Designing a minibinder against a jacalin-type lectin domain

A phenylalanine on one of the target's strands offers a binder both a greasy ring to lean on and a backbone to hydrogen-bond with. The target is a jacalin-type lectin domain-containing protein from Solanoideae, and the binder is a helical minibinder of 90 residues. Every structure and binding effect here comes from computation, and none is measured.

Target sequence: MIKVGAVGNDYGSTWEEKGRGDVAGIFVAYSKDSIQSLQFLLYEDGNFVQSNKHGTHYCANFSAVVFNYPSEFLTSISGSYVNGEGLESIEFTTNKGSYGPFGQTTTYAKHFNFHLGNSNLFGGFHGTVSDSAVESIGIYLKPFVINLKDLRLKDEK

Starting binder: MKEEHLKFIEKIMNMPDVNYKIQLLKILLQQLQEVLEDKKEQVEELAGGENGEQDFKDFKEFKKDMNELFSVMEILIAKYEKELAELLAQ

The two are predicted to dock like this:
């Protein structure tokens, strides 16, 4: 798998959900400009299973991102952060629409976009958490068309 | 209950896979209950802390706002508990 990111602050304890099947749901705890926890519902080995909750339980808001699995899958993950201050906002985009943004972007925030394409290339998440927030986020990608000659040619988006 | 909450519950209950619905509702209940318990503990800690008269006034308005939030969260939790119980009884 290809590790992408992380973005945000590299402070805190590392976590990952690598190679645990498809993501079917994402549960976000957040405040005005902080992502406080992430938890996933995964389709792992033929069953829907919960991931660990990554982050703190203190939050101002909670949102559940529920995919129409399996026809709906992630196509991009975007958001904002400030160097040294962690993840401020996150948005999930699928082949069916978008969810979020969760949190708010400050004037001088940096923006990120992890583009996964239209072929369900998502392979996992990784990041860091502190006592106060999700500090950084990244993804894993499955190997794609470069090593496999199939109908997913260069004209795929 | 607001229209947005009703639409979300309808989306969940229209999903075809029973196990997906069960796991989804379990996460929702778990997280909502944890958030509710944490916020209640925070209110109790502020009530027991050292406060001046000015802080006491601001705390009363904060506590009123938090109790309104708690009521909404408890209604959502009860609705999700009902839906989960009905799924498990099938």
């Amino acid at each position: 798998m290809i590790k992408v990111g992380a973005v945000g602050n590299d402070y805190g304890s590392t976590w990952e959900e690598k190679g645990r099947g498809d993501v079917a749901g994402i549960f976000v705890a957040y405040s005005k400009d902080s992502i406080q926890s992430l938890q996933f519902l995964l389709y792992e080995d033929g069953n829907f299973v919960q991931s660990n909750k990554h982050g703190t339980h203190y939050c101002a808001n909670f949102s559940a991102v529920v995919f129409n699995y399996p026809s709906e899958f992630l196509t991009s993950i975007s958001g904002s952060y400030v160097n040294g201050e962690g993840l401020e906002s996150i948005e999930f985009t699928t082949n069916k629409g978008s969810y979020g943004p969760f949190g708010q972007t400050t004037t001088y925030a940096k923006h990120f976009n992890f583009h996964l394409g239209n072929s369900n290339l998502f392979g996992g998440f990784h990041g860091t958490v502190s006592d106060s927030a999700v500090e950084s986020i990244g993804i894993y990608l499955k190997p794609f068309v470069i090593n496999l000659k199939d109908l997913r040619l260069k004209d795929e988006k | 209950m607001k229209e947005e909450h009703l639409k979300f519950i309808e989306k969940i209950m229209n999903m075809p896979d029973v196990n997906y619905k069960i796991q989804l509702l379990k996460i929702l209940l778990q997280q909502l209950q944890e958030v509710l318990e944490d916020k209640k503990e925070q209110v109790e800690e502020l009530a027991g802390g050292e406060n001046g008269e000015q802080d006491f006034k601001d705390f009363k308005e904060f506590k009123k706002d938090m109790n309104e939030l708690f009521s909404v969260m408890e209604i959502l939790i009860a609705k999700y508990e009902k839906e989960l119980a009905e799924l498990l009884a099938q």

That phenylalanine is the target's F48. With F27, L41, F62, A64 and V66 it forms a hydrophobic surface bordered by polar side chains and loops. The binder lays helix 2 along this surface, while helix 1 meets the target at A64 and V66. Mutations always refer to the binder, and each variant is built on and compared with the incumbent, the best design so far.

We begin with K11E and Q23Y, and predicted affinity worsens sharply. In helix 1, K11 hydrogen-bonds to the backbone of target V66, and in helix 2, Q23 rests on target F48. The variant has no reliable pose, so we cannot separate the charge reversal from the added bulk.

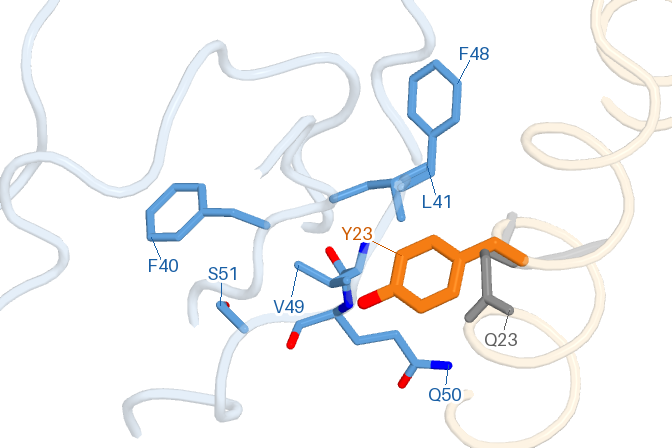
Q23Y, laid onto the earlier pose near target L41, F48 and Q50, with the old side chain gray, the new one orange and target residues blue. Dashes in these pictures mark polar contacts in a single prediction; some don't hold up in repeat predictions, and the text doesn't count them.

N19Y, I27L and Q31M, all in helix 2, make a far worse binder in the prediction. N19 bonds to the backbone of target F48, I27 sits against target F27, L41 and Q50, and Q31 bonds to target Q39. Methionine cannot replace that amide bond and leucine branches differently from isoleucine, but with no dependable pose the cause stays open.

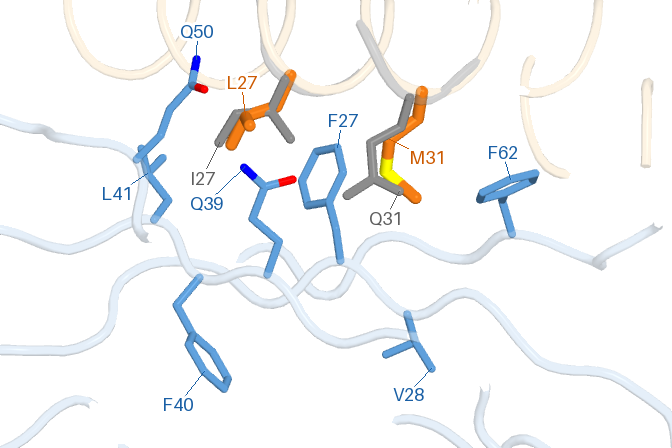
I27L and Q31M among target F27, Q39, L41, Q50 and F62.

Following F8L and V35Q, the binder is expected to bind more tightly. F8 lies on target A64 and V66, which the smaller leucine only grazes. V35 rests on target C59, whereas glutamine brushes C59 and F62. Binder Q31 also loses its bond to target Q39, so the contacts do not explain the gain. Both mutations pass into the new incumbent.

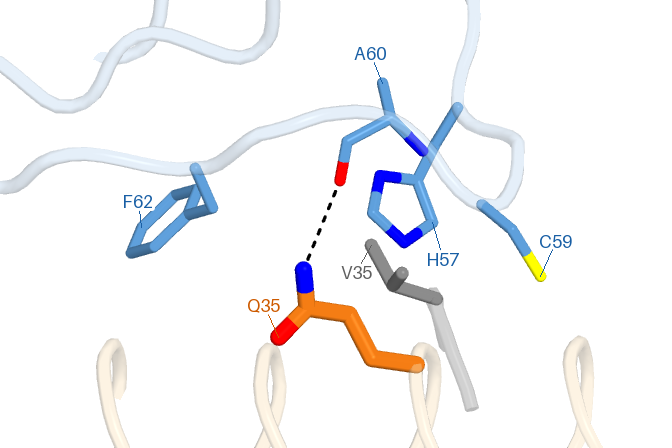
V35Q beside target C59, A60 and F62.

The binder bearing L28G underperforms the incumbent in the model. L28, in helix 2, covers target F27 and F62, and glycine makes no lasting contact. Although binder L8 settles onto target A64, the likely cost is lost hydrophobic burial, perhaps with a less stable helix.

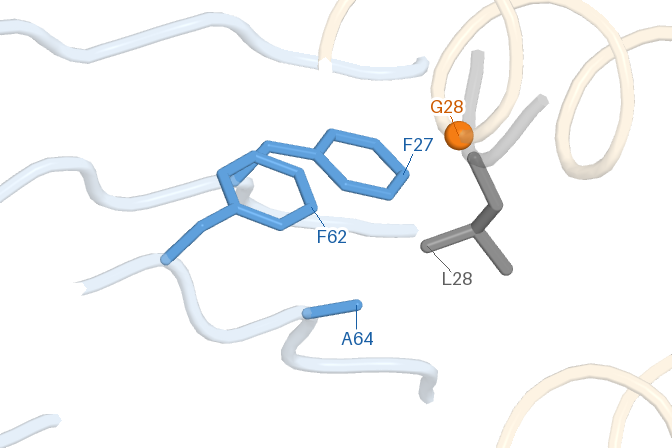
L28G near target F27, F62 and A64.

After K11F and L24G, the binder shows a large loss in predicted affinity. Phenylalanine lacks the amine with which K11 can bond to the backbone of target V66. Glycine strips away the helix 2 side chain that lies on target F27, L41 and V66. No credible pose emerges, and either mutation could be responsible.

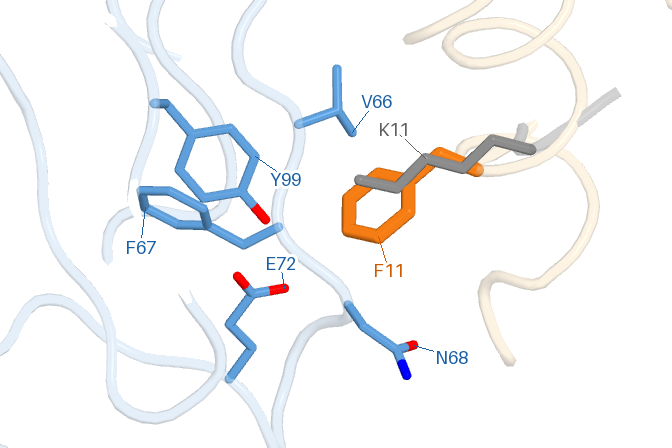
K11F near target V66, N68, E72 and Y99.

Here is what D17N and D38N do: they leave predicted affinity about unchanged. Loop residue 17 leans on target F48 as either acid or amide. In helix 2, D38 skims target H57 and Y58, while asparagine bonds to the H57 backbone. These charges appear dispensable, and the incumbent stays.

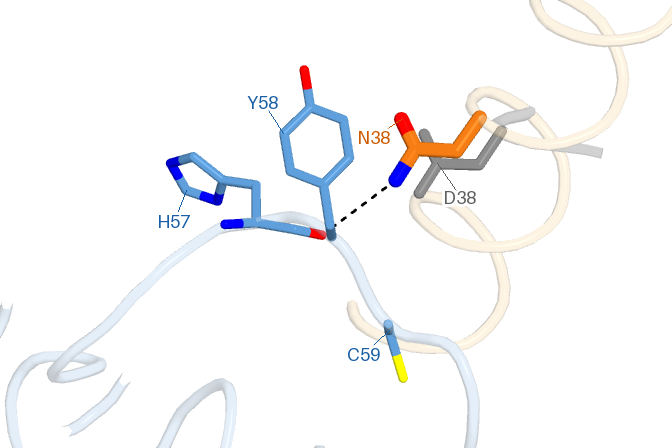
D38N beside target H57, Y58 and C59.

With K7L, Q31K and Q35V, computed affinity worsens. Position 7 stays clear of the target, and valine at 35 returns to target C59. Lysine at 31 keeps the contact with target F62 and bonds to target Q39, but brings its positive charge near target K53, a plausible penalty. Binder D17 and N19 also lose their hold on target F48, and binder Q23 its bond to target Q50.

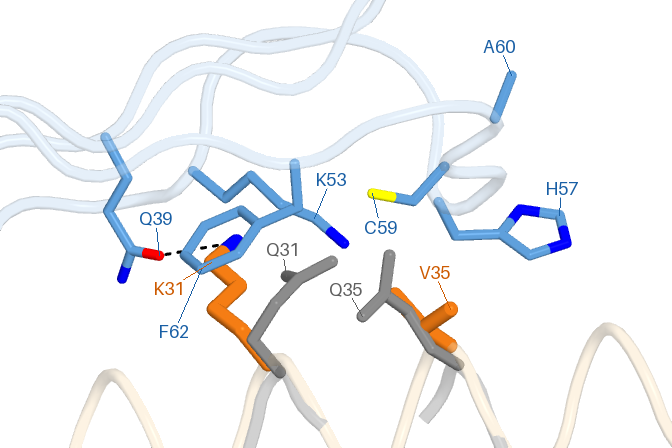
Q31K and Q35V near target Q39, K53, C59 and F62.

K26E, I27K and K39R give a much worse predicted binder. K26 merely brushes target Q50, and glutamate finds no partner. The binder adopts another pose, in which K27 pairs with target D150 and R39, previously a free lysine, meets target L121, L141, K142 and P143. A charge at 27 probably cannot sit on target F27 and L41 as isoleucine does.

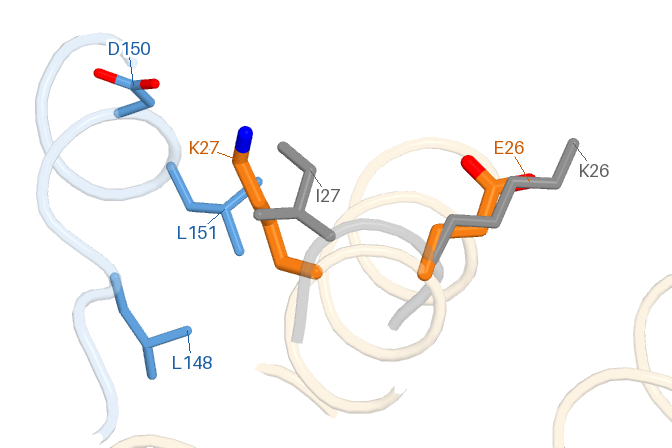
I27K and K26E, with the old binder laid onto the new pose, near target L148, D150 and L151.

Following Y20Q, I27S and K39V, the binder is expected to bind far less tightly. K39 has no stable partner, but Y20, in helix 2, lies against target A24, L41, F48 and Y69 and bonds to the backbones of A24 and F67. Serine at 27 gives up the cover of target F27 and L41. Without a trustworthy pose, we cannot divide the blame.

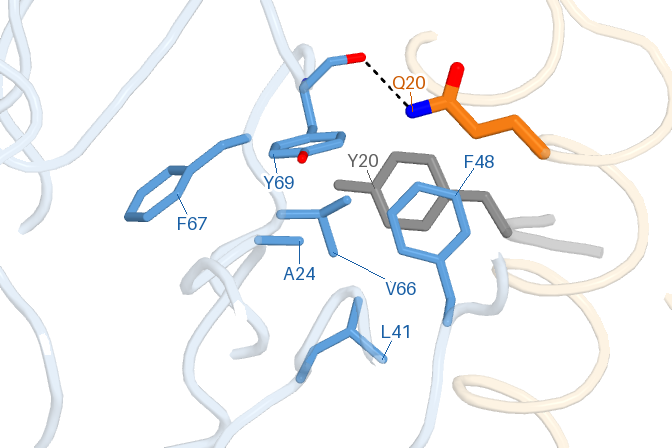
Y20Q near target A24, L41, F48, F67 and Y69.

The binder bearing M15Y falls short of the incumbent in the prediction. In the loop after helix 1, methionine rests on target V66. Tyrosine keeps that contact, adds target N68 and bonds to the backbone of target F67. The loss is unexplained, a reminder that extra contacts need not improve a design.

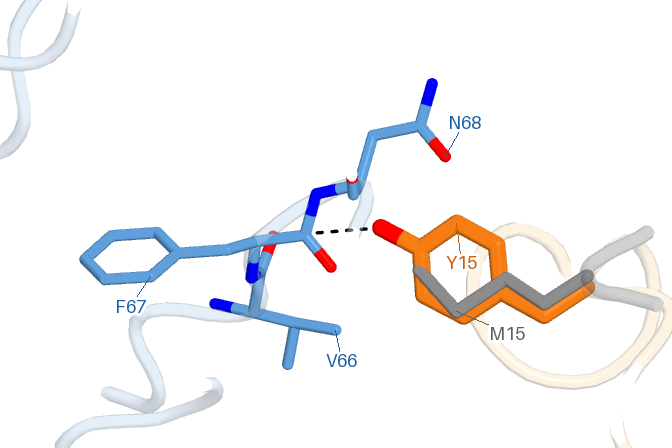
M15Y beside target V66, F67 and N68.

After Y20K, the binder shows a gain in predicted affinity. The tyrosine's backbone bonds disappear, and lysine lies against target Y43 and F48, as its long hydrocarbon stem allows. The pose shifts: binder K11 gains a salt bridge to target E72 and a hydrogen bond to target Y99, and binder Q23 bonds to target N47. Binder M15, D17 and N19 give up contacts. The new seating may be the source of the gain, and this variant becomes the incumbent.

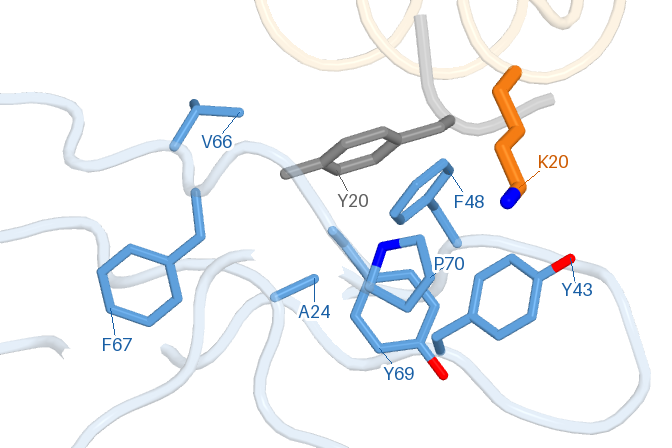
Y20K among target A24, Y43, F48, F67 and Y69.

Together, L8Y, K20Y and D38N keep modelled affinity about level. Y8 trades leucine's contact with target V66 for packing and a backbone bond at target A64. Y20 recovers its former contacts, and N38 bonds to the backbone of target H57. The pose shifts again, and binder K11 loses target E72 and Y99. Gains and losses seem to cancel, so the incumbent keeps K20.

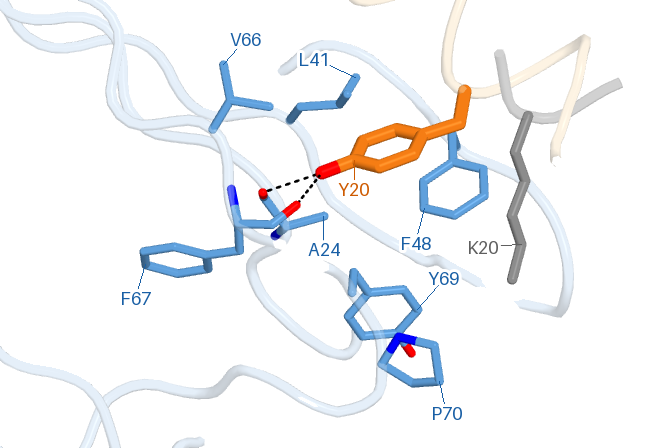
K20Y among target A24, L41, F48, F67 and Y69.

With M1F, I27K and D38E, predicted affinity drops steeply. Position 1 remains away from the target, and E38 loses even a light touch on target H57. Lysine at 27 leaves target F27, L41, F48 and Q50 for L151 in a different pose. Both variants with this lysine change pose, which again suggests that the hydrophobic patch rejects a charge.

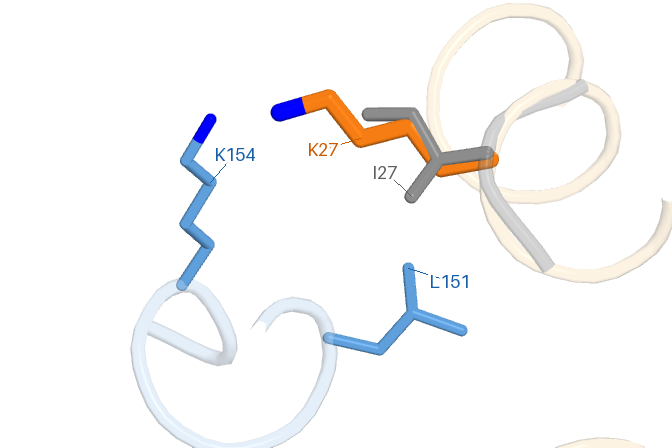
I27K, with the old binder laid onto the new pose, near target L151 and K154.

L8K, Q30E and Q35E make a far weaker binder by prediction. K8 moves from target V66 to A64 and bonds to its backbone, E30 only skims target Q50 as before, and E35 loosens glutamine's contact with target F62. A backbone bond to target C59 passes from binder K39 to Q42. New charges beside nonpolar surface may be costly to strip of water, though no single mutation is isolated.

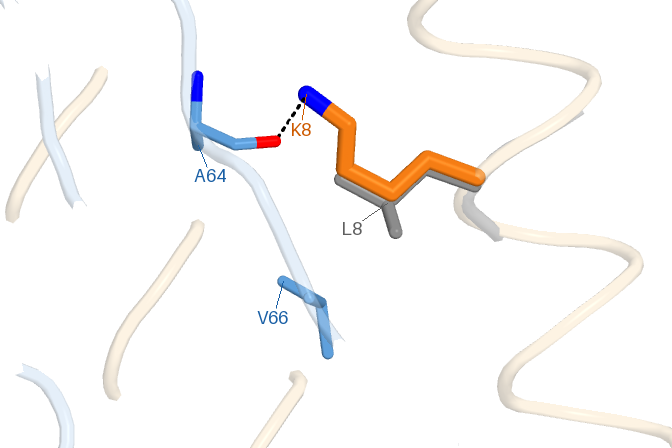
L8K beside target A64 and V66.

Following L24Y and D38N, the binder is expected to bind less tightly. Tyrosine keeps leucine's contacts with target F48 and V66, adds L41, and bonds to the backbones of target A24 and F67. N38 makes no stable contact, and binder Q23 loses target N47. Since D38N appears earlier in variants that hold level, the bulky ring at 24 is the likelier cause.

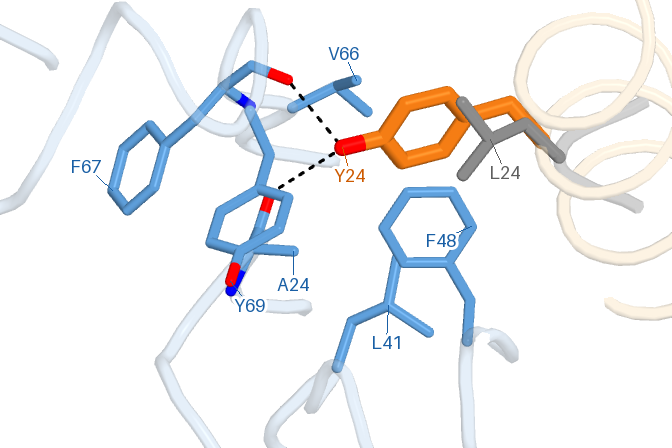
L24Y among target A24, L41, F48, V66 and F67.

The binder bearing Q42M performs like the incumbent in the model. Either side chain at this helix 2 position rests on target Y58, and binder D38 now leans on target H57. The ring appears to accept polar and nonpolar partners alike, and Q42 stays.

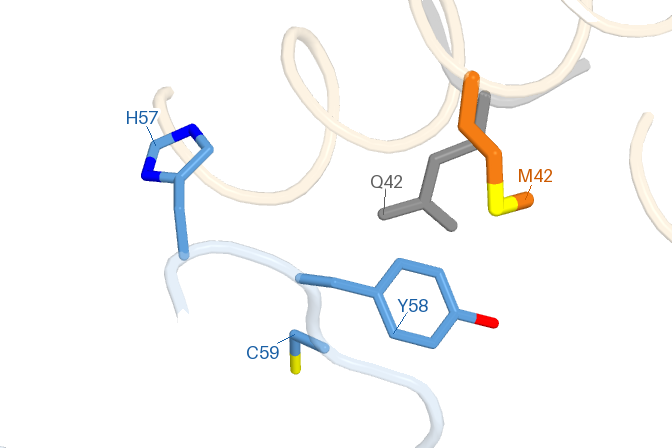
Q42M beside target H57, Y58 and C59.

After H5W, I9L and F56P, the binder gains predicted affinity. In helix 1, histidine makes no lasting contact, whereas tryptophan spreads its broad ring over target F62 and A64. Position 9 and, in helix 3, position 56 stay off the target, while binder Q30 gains a bond to target Q50. Tryptophan is the natural explanation, but it is not tested alone. All three mutations enter the incumbent.

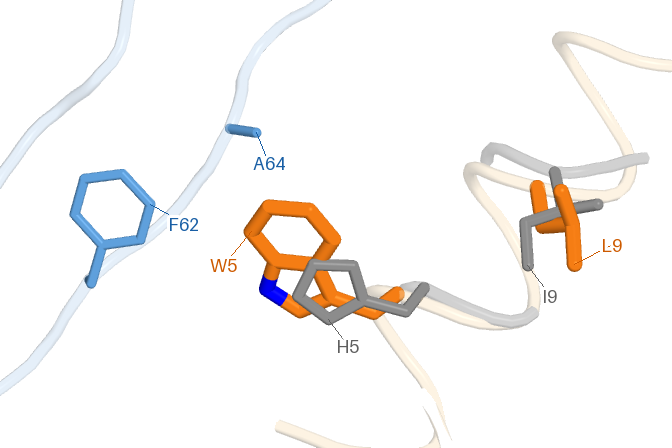
H5W and I9L, with target F62 and A64.

Here is what E4Q and Q35D do: they lower predicted affinity. In helix 1, E4 hydrogen-bonds to target S63, which glutamine only brushes. Aspartate at 35 still meets target F62 but sets a charge against its ring. Binder K11 also trades target E72 and Y99 for N68, and binder L24 trades target V66 for L41. Any of these could contribute.

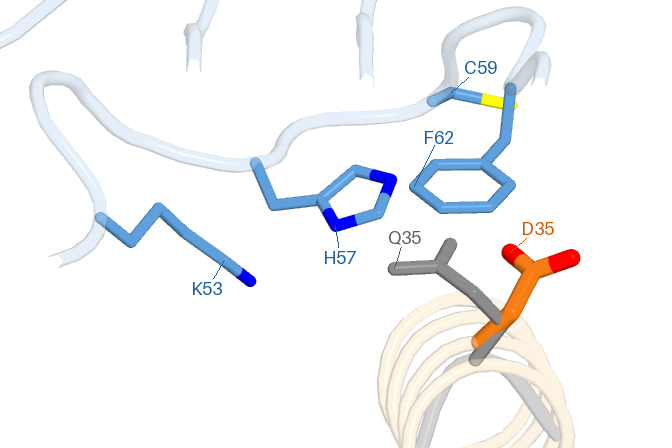
Q35D near target K53, H57, C59 and F62.

The best design therefore carries H5W, F8L, I9L, Y20K, V35Q and F56P. It is predicted to bind far better than the start, with a confidently modelled interface.

Final binder: MKEEWLKLLEKIMNMPDVNKKIQLLKILLQQLQEQLEDKKEQVEELAGGENGEQDPKDFKEFKKDMNELFSVMEILIAKYEKELAELLAQ

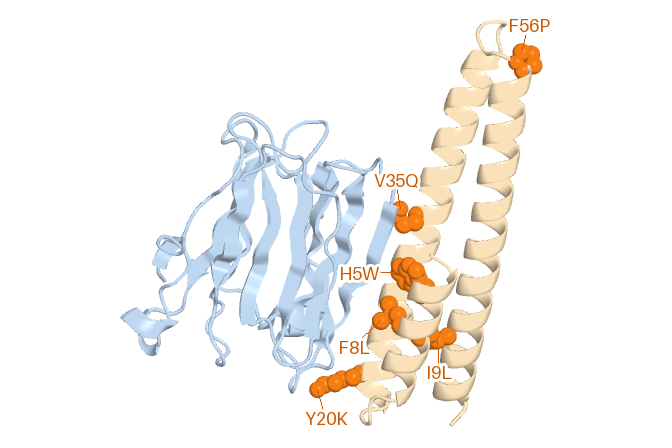
The final complex, with the target pale blue, the binder pale orange and side chains that differ from the start as orange spheres.

What does this target want? The predictions favor an aliphatic center, with binder L24, I27 and L28 covering target F27, L41, F48 and V66. L28 has the most direct evidence, and every variant altering 24 or 27 also fares worse, though always alongside other mutations. Helix 1 extends this cover with W5 on target F62 and A64 and L8 on V66.

Around that center, the predictions favor long polar side chains. Binder K20 lies on target Y43 and F48, K11 reaches target E72 and Y99, and E4 bonds to target S63. Binder glutamines 23, 30 and 31 bond to target N47, Q50 and Q39, and a neutral Q35 rests on target F62. Positions 17, 38 and 42 seem tolerant of the mild changes tried.

The predictions argue against glycine or charge in the center, tyrosine at 15 or 24, acids at 35, and a positive charge near target K53. They also favor judging the whole pose, since an added hydrogen bond often comes with no gain in computed affinity.